Biochemist: The target is glutaredoxin from a Chloroflexota bacterium: MAETPELVLWVKSECSACERARELMASLSAAMQFEWSTDEGEYGDSVPVVATADGQVLAEAPIVASELVDAILALNPPD

The starting binder is a nanobody, with both chains numbered sequentially: QVQLVETGGGLVQAGGSLRLSCAASGNTFILILMGWFRQAPGKQRELVAAISLYGRTKYADSVKGRFTISRDNTKGSVYLQMNSLKPEDTAVYYCAALAESPDDDVYAYWGRGTQVTVSS

Computed backbone of the complex, before any changes:
């Protein structure tokens, strides 16, 4: 997926849902070829949250892979 | 565990049309994304079109307006209608899918490819 903006997975410590989300992002980024990183300090107890670097939320807990993939495709709208 | 089989390739004159089909078989994984890639000799494989489980589509700029991707979620099939074909569309076309296992792991699967040749 060329031209996908960098995505951020927002997490917190001792969060099993965040660990599952990290695994999902690793799998998706390899297959869909987007850049991503993790960060903490936003969204509080709503984590895990997947957002663009400029703050557009794509998914929040509970994260569903099919919905997240659909949202990532939407970042590059049809020409 | 998911097998993808392409059909519908062949030789066609410029300006003509082809319809590619790809059927998935082999297990109960959910195909959360399906699509078509192509590779011409001496070039890297490139995305042609993708379609999500919910019907959202994405197209390469070079095929926009000429190609249409669709899927049948009941059959696990994806289709590519290719109209107004040009010689630069000549390539091997590969079906691809992202499949989600019951354990929420996601895997990529690829078909063997089907040759499309567009002559002038």
């Amino acid at each position: 997926m060329a031209e996908t903006p960098e995505l951020v997975l927002w997490v917190k410590s001792e969060c099993s849902a965040c660990e599952r989300a990290r695994e999902l992002m690793a799998s998706l980024s390899a297959a869909m070829q987007f850049e991503w990183s993790t960060d903490e300090g936003e969204y509080g107890d709503s984590v895990p949250v997947v957002a663009t670097a400029d703050g557009q939320v794509l998914a929040e807990a509970p994260i569903v892979a099919s919905e997240l993939v659909d949202a990532i495709l939407a970042l590059n709208p049809p020409d | 565990q998911v097998q993808l089989v392409e059909t519908g390739g062949g030789l066609v004159q410029a300006g003509g049309s082809l319809r590619l089909s790809c059927a998935a078989s082999g297990n109960t994984f959910i195909l959360i994304l399906m699509g078509w890639f192509r590779q011409a000799p001496g070039k890297q494989r490139e995305l042609v079109a993708a379609i999500s489980l919910y019907g959202r589509t994405k197209y390469a700029d070079s095929v926009k307006g000429r190609f249409t991707i669709s899927r049948d979620n009941t059959k696990g099939s994806v289709y590519l209608q290719m109209n107004s074909l040009k010689p630069e569309d000549t390539a091997v076309y590969y079906c691809a899918a992202l499949a989600e296992s019951p354990d929420d792991d996601v895997y990529a699967y690829w078909g063997r490819g089907t040759q499309v040749t567009v002559s002038s």

Structural biologist: Every structure and binding effect here is a model's prediction, presumably a reasonable guess, but not a measurement.

Biochemist: Binder D105, in CDR3, sits near the target's like-charged E23. D105Y would impair recognition. True?

Structural biologist: Not true; predicted recognition stays steady. Tyrosine only grazes E23, and removing the repulsion seems to matter little. The starting design remains our template.

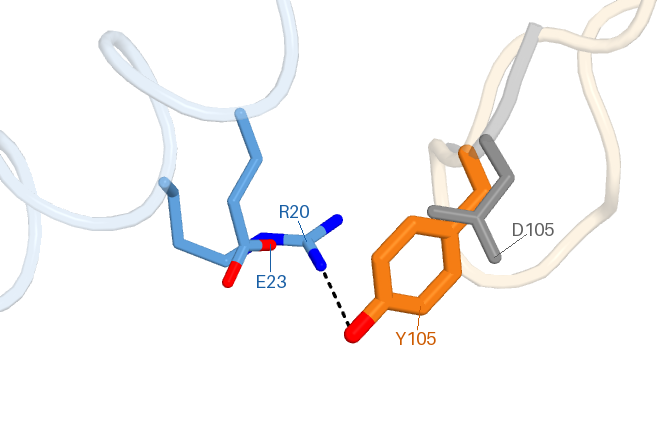
D105Y near target R20 and E23, with the old side chain gray, the new one orange and target residues blue. Only one of the repeated predictions is pictured each time, with dashes for its possible hydrogen bonds; the discussion ignores those that don't recur across predictions.

Biochemist: V106, also in CDR3, rests against target L24. Predict the outcome of V106L on complex formation.

Structural biologist: It is predicted to be unaffected. Leucine also reaches target S27 and L28, but the wider contact brings no evident gain, so valine stays.

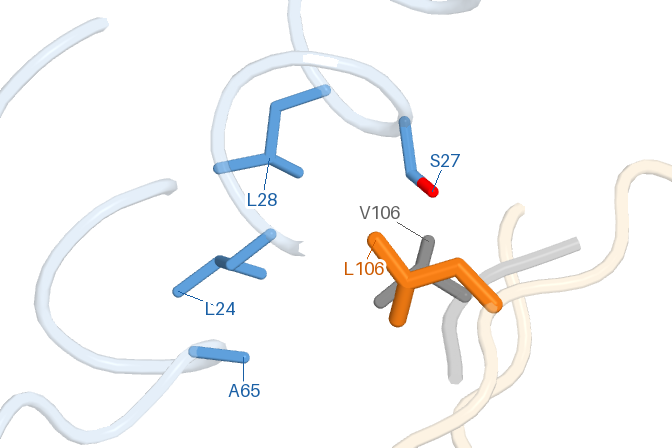
V106L with target L24, S27, L28 and A65.

Biochemist: Y54 in CDR2 hydrogen-bonds to target S66 and lies against S66, E67 and D70. Is Y54D something I'd regret ordering?

Structural biologist: Probably; predicted binding gets worse. Aspartate gives up those contacts and puts a negative charge beside target D70. Binder R56 also loses its salt bridge and backbone hydrogen bond to D70. This acidic patch likely repels another acid, and small gains elsewhere don't compensate.

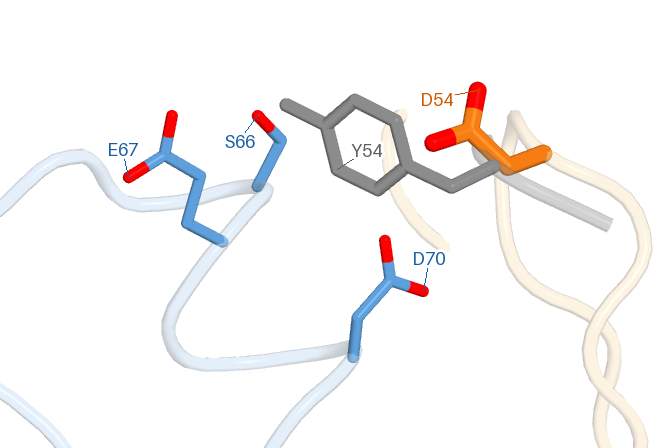
Y54D with target S66, E67 and D70.

Biochemist: E100 in CDR3 just brushes target A65. E100I would impair recognition. True?

Structural biologist: True, it is predicted to suffer. Isoleucine settles against A65 and binder V106 gains contact with target S27, but binder I32 loses A65. The new side chain may simply displace a useful neighbour.

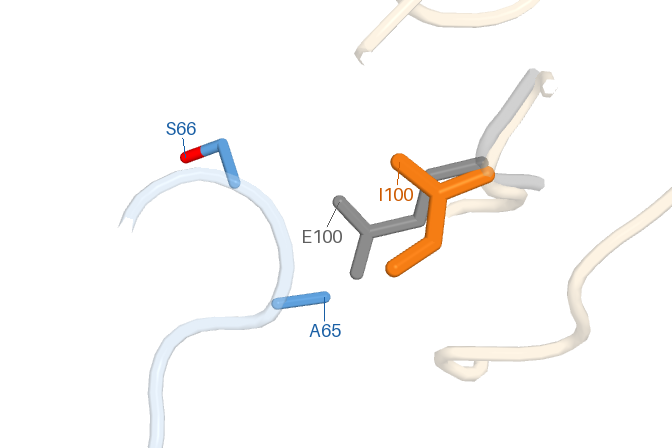
E100I with target A65 and S66.

Biochemist: L33 in CDR1 contacts target M32, V69 and L73. What does L33V do to complex formation?

Structural biologist: It is predicted to be strongly disfavoured. Valine keeps only V69, probably lacking the reach to cover this hydrophobic patch.

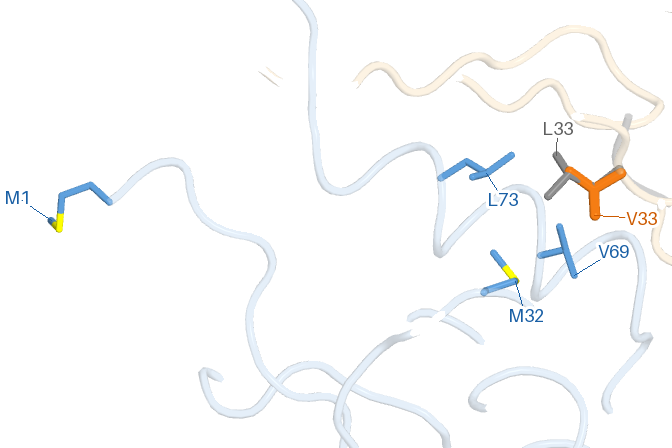
L33V with target M1, M32, V69 and L73.

Biochemist: Y107 in CDR3 has no stable contact with the target. Would I regret Y107N?

Structural biologist: No, it improves predicted binding. Asparagine makes no lasting contact either, but neighbouring V106 gains a backbone hydrogen bond to target S27. Perhaps the loop settles differently without the ring. This variant becomes the template.

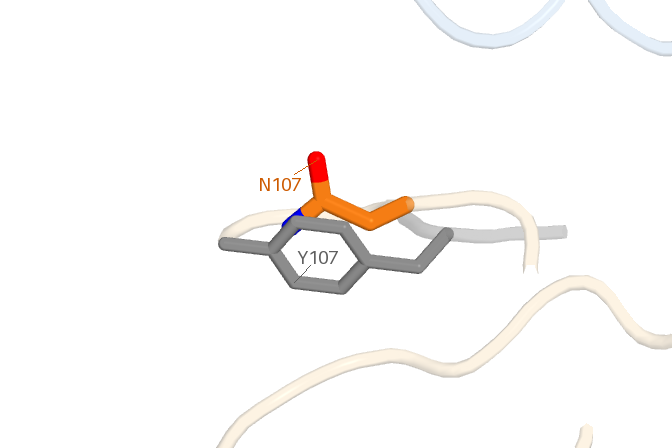
Y107N, with no target residue close enough to draw.

Biochemist: In this template, binder D105 has no consistent target contact. D105R would impair recognition. True?

Structural biologist: Not true; predicted recognition holds level. Arginine finds no steady partner, so charge here seems unimportant. We keep aspartate.

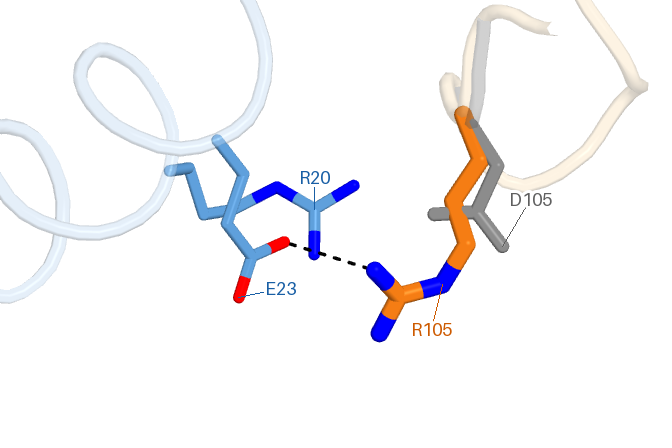
D105R near target R20 and E23.

Biochemist: I32 in CDR1 sits against target A65, S66 and V69. Predict complex formation for I32Y.

Structural biologist: It should be strongly disfavoured, according to the model. Tyrosine keeps A65 and S66 but loses V69. Binder L98 gains target L28, while binder S52 stops packing against target D70. The ring probably fits this spot poorly and shifts its neighbours.

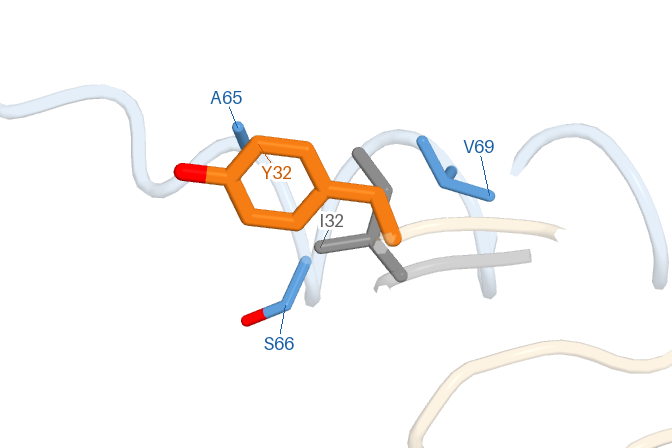
I32Y with target A65, S66 and V69.

Biochemist: Binder V106 now has both its L24 contact and its backbone bond to target S27. Would I regret V106M?

Structural biologist: Probably; binding is expected to weaken. Methionine touches S27 but loses L24 and the hydrogen bond. Binder L33 also loses target L73, and binder L98 loses target M32. Since leucine was tolerated earlier, a branched side chain may sit better than a long, flexible one.

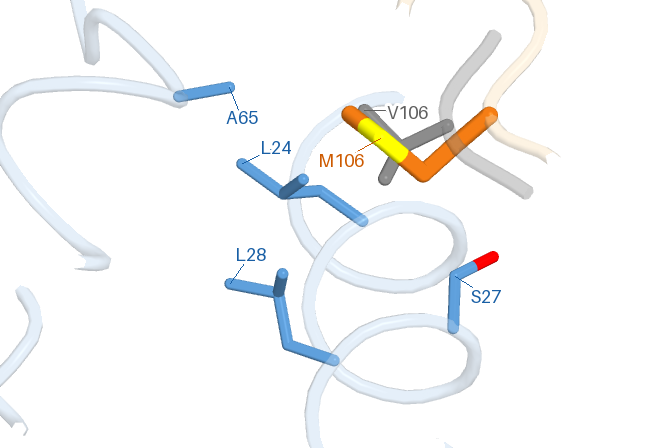
V106M with target L24, S27, L28 and A65.

Biochemist: S52 in CDR2 nestles against target D70 and hydrogen-bonds to it. S52K would impair recognition. True?

Structural biologist: True, and severely, in the prediction. The model cannot place the binder with any confidence, so there are no contacts to interpret. Lysine complements an acid in charge, but there may be no room for it where serine fits.

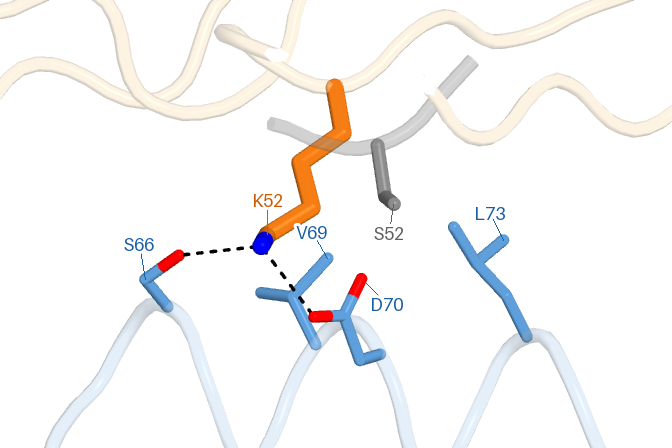
S52K with target S66, V69, D70 and L73.

Biochemist: Back to binder I32, on target A65, S66 and V69. How does I32T affect complex formation?

Structural biologist: It is predicted to be heavily disfavoured. The smaller, polar threonine retains only S66. Both replacements lose V69, suggesting that this position needs a nonpolar side chain of about isoleucine's shape.

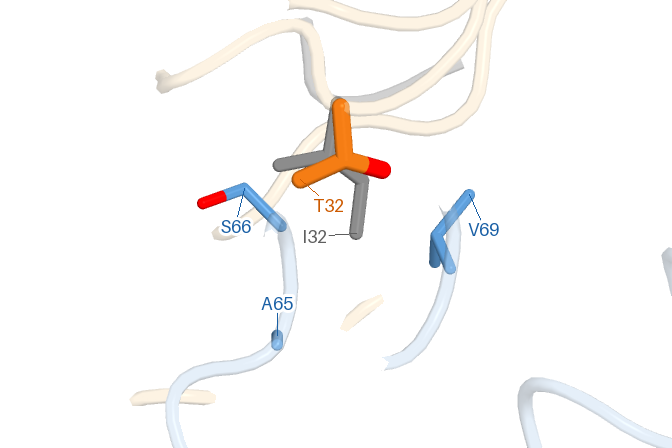
I32T with target A65, S66 and V69.

Biochemist: L98 in CDR3 lies on target A31 and M32. Is L98G an order I'd regret?

Structural biologist: Probably; predicted binding gets much worse. Glycine holds no contact, likely leaving a hydrophobic gap and a looser loop. Binder A108 picks up A31 and binder K58 bonds to target T4, but that is not enough.

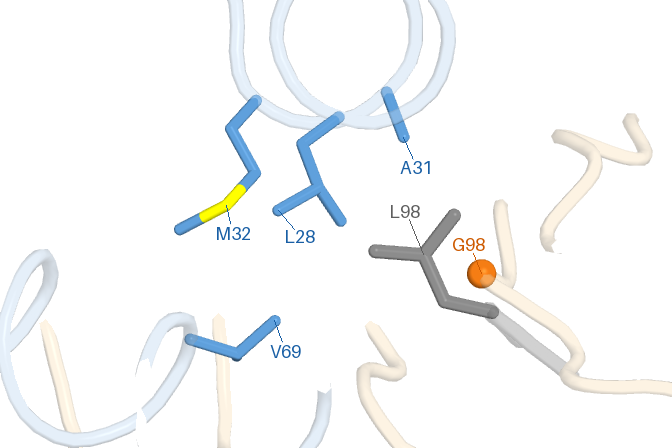
L98G with target L28, A31, M32 and V69.

Biochemist: L53 in CDR2 only skims target S66. L53P would impair recognition. True?

Structural biologist: True; the predicted loss is large. Proline skims S66 too, so the contacts don't explain it. Its rigid backbone may distort the loop between binder S52 and Y54, both hydrogen-bonding residues.

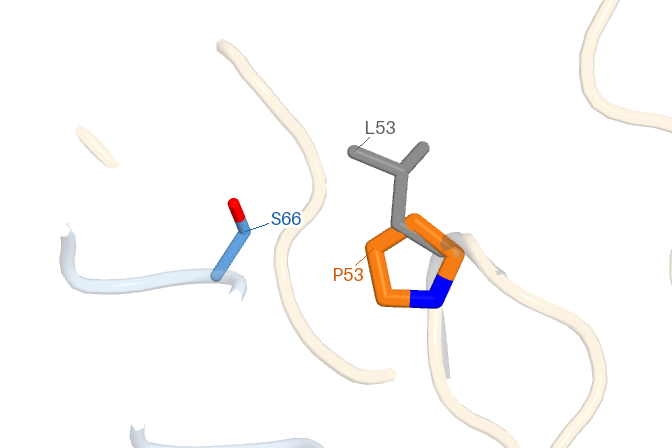
L53P with target S66.

Biochemist: Binder L33 again, against target M32, V69 and L73. Predict the effect of L33I on complex formation.

Structural biologist: It is predicted to be sharply disfavoured. Isoleucine touches the same residues, so the partners alone give no explanation. Like valine, it branches right next to the backbone, which may suit this position badly.

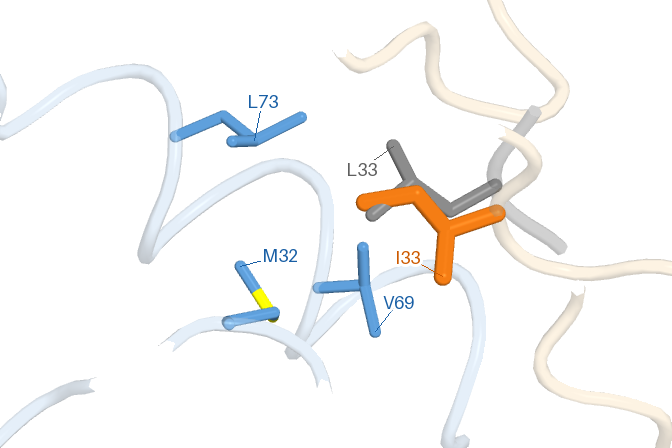
L33I with target M32, V69 and L73.

Biochemist: Would I regret L98F, replacing the binder leucine on target A31 and M32?

Structural biologist: Probably; the model expects far weaker binding. Phenylalanine contacts target S27, L28 and A31 but leaves M32. Glycine also loses M32, so reaching it with a correctly sized side chain may be what counts.

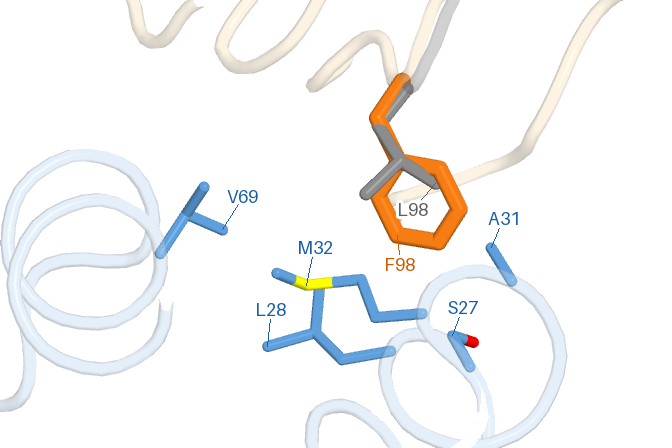
L98F with target S27, L28, A31, M32 and V69.

Biochemist: L33F changes the binder leucine on target M32, V69 and L73. It would impair recognition. True?

Structural biologist: Not true; recognition is predicted to improve. Phenylalanine keeps those partners, and its flat ring may cover them more fully without branching next to the backbone. Binder F37 gains target Q33, binder A50 gains L73, and binder K58 hydrogen-bonds to target T4. K58 leaves target N76, and binder K64 loses a salt bridge to target D79. The template now carries L33F/Y107N.

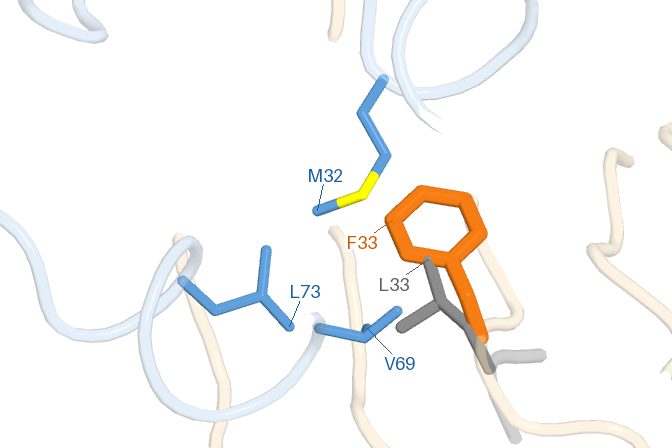
L33F with target M32, V69 and L73.

Biochemist: I30 in CDR1 makes no persistent target contact. What does I30T do to complex formation?

Structural biologist: It is predicted to leave it unaffected. Threonine doesn't engage the target either, so the position probably lies outside the interface. Isoleucine stays.

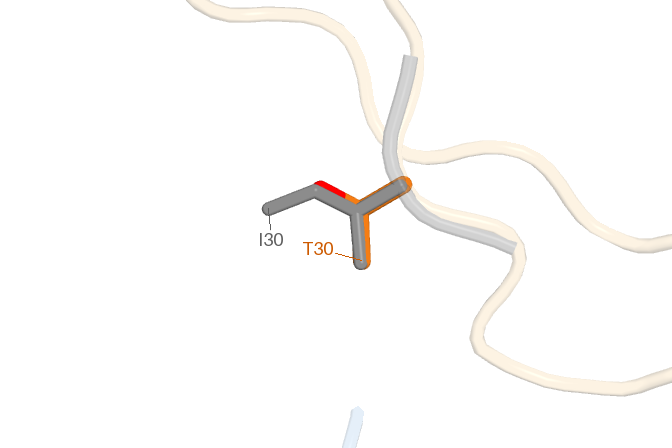
I30T, with no target residue near enough to show.

Biochemist: K58 in CDR2 bonds to target T4 and leans on L73. Would I regret K58R?

Structural biologist: Not really; predicted binding is unchanged. Arginine keeps both and adds target M1 and N76, while binder F33 loses L73. Those changes may cancel, and the template stands.

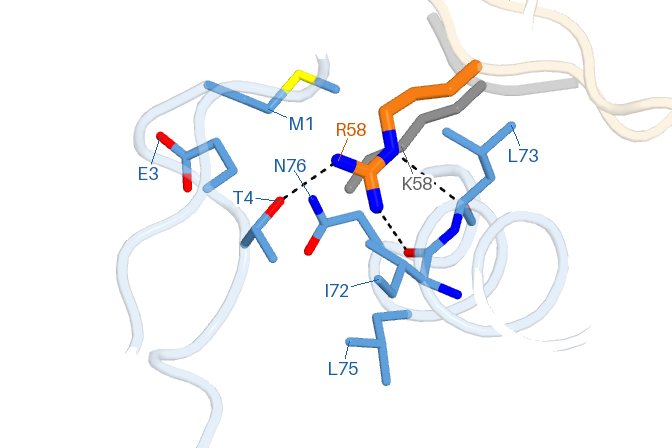
K58R with target M1, T4, L73 and N76.

Biochemist: K58W replaces the same binder lysine on target T4 and L73. It would impair recognition. True?

Structural biologist: Not true; predicted recognition stays about the same. Tryptophan contacts target M1, L73 and N76 without the T4 bond. Binder L47 gains a backbone hydrogen bond to target Q33, and F33 again loses L73. The position seems to accept various large side chains, so lysine stays.

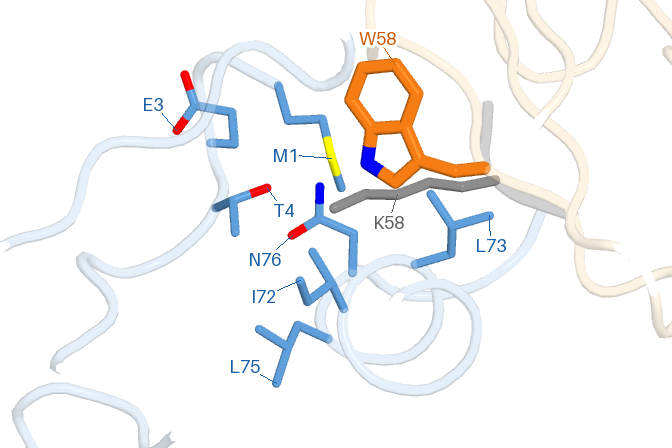
K58W with target M1, T4, L73 and N76.

Biochemist: Which design is best overall?

Structural biologist: L33F/Y107N, which has a confidently modelled interface and is predicted to bind far better than the start: QVQLVETGGGLVQAGGSLRLSCAASGNTFILIFMGWFRQAPGKQRELVAAISLYGRTKYADSVKGRFTISRDNTKGSVYLQMNSLKPEDTAVYYCAALAESPDDDVNAYWGRGTQVTVSS

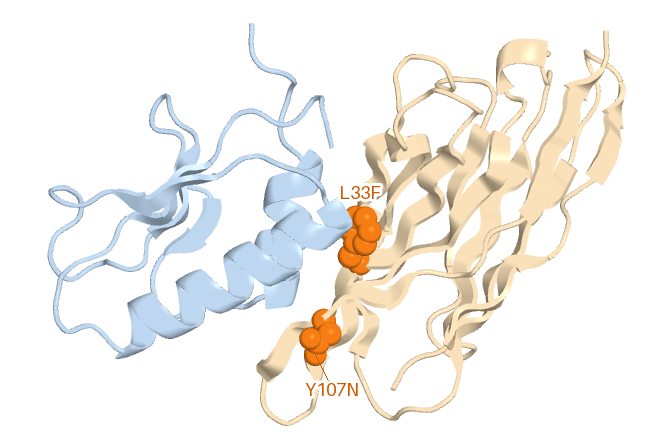
The final complex, with the target pale blue, the binder pale orange and the mutated side chains as orange spheres.

Biochemist: So what does this target want from a binder?

Structural biologist: The predictions favour closely fitted hydrophobic side chains against its helices. That means binder F33 on target M32, V69 and L73, binder I32 on target A65, S66 and V69, and binder L98 on target L28, A31 and M32. Binder position 106 suits valine or leucine near target L24 and S27, with asparagine next door at 107, apparently helping indirectly.

Around target S66 and D70, they favour keeping the binder's small S52, aromatic Y54 and positively charged R56, though R56 itself was never varied. Binder positions 30, 58 and 105 tolerate the changes tried.

They argue against an acid at binder position 54, lysine at 52, proline at 53, valine or isoleucine at 33, isoleucine at 100, methionine at 106, and much larger or smaller residues at 32 and 98. Extra contacts alone are no guide, since fit appears to matter more.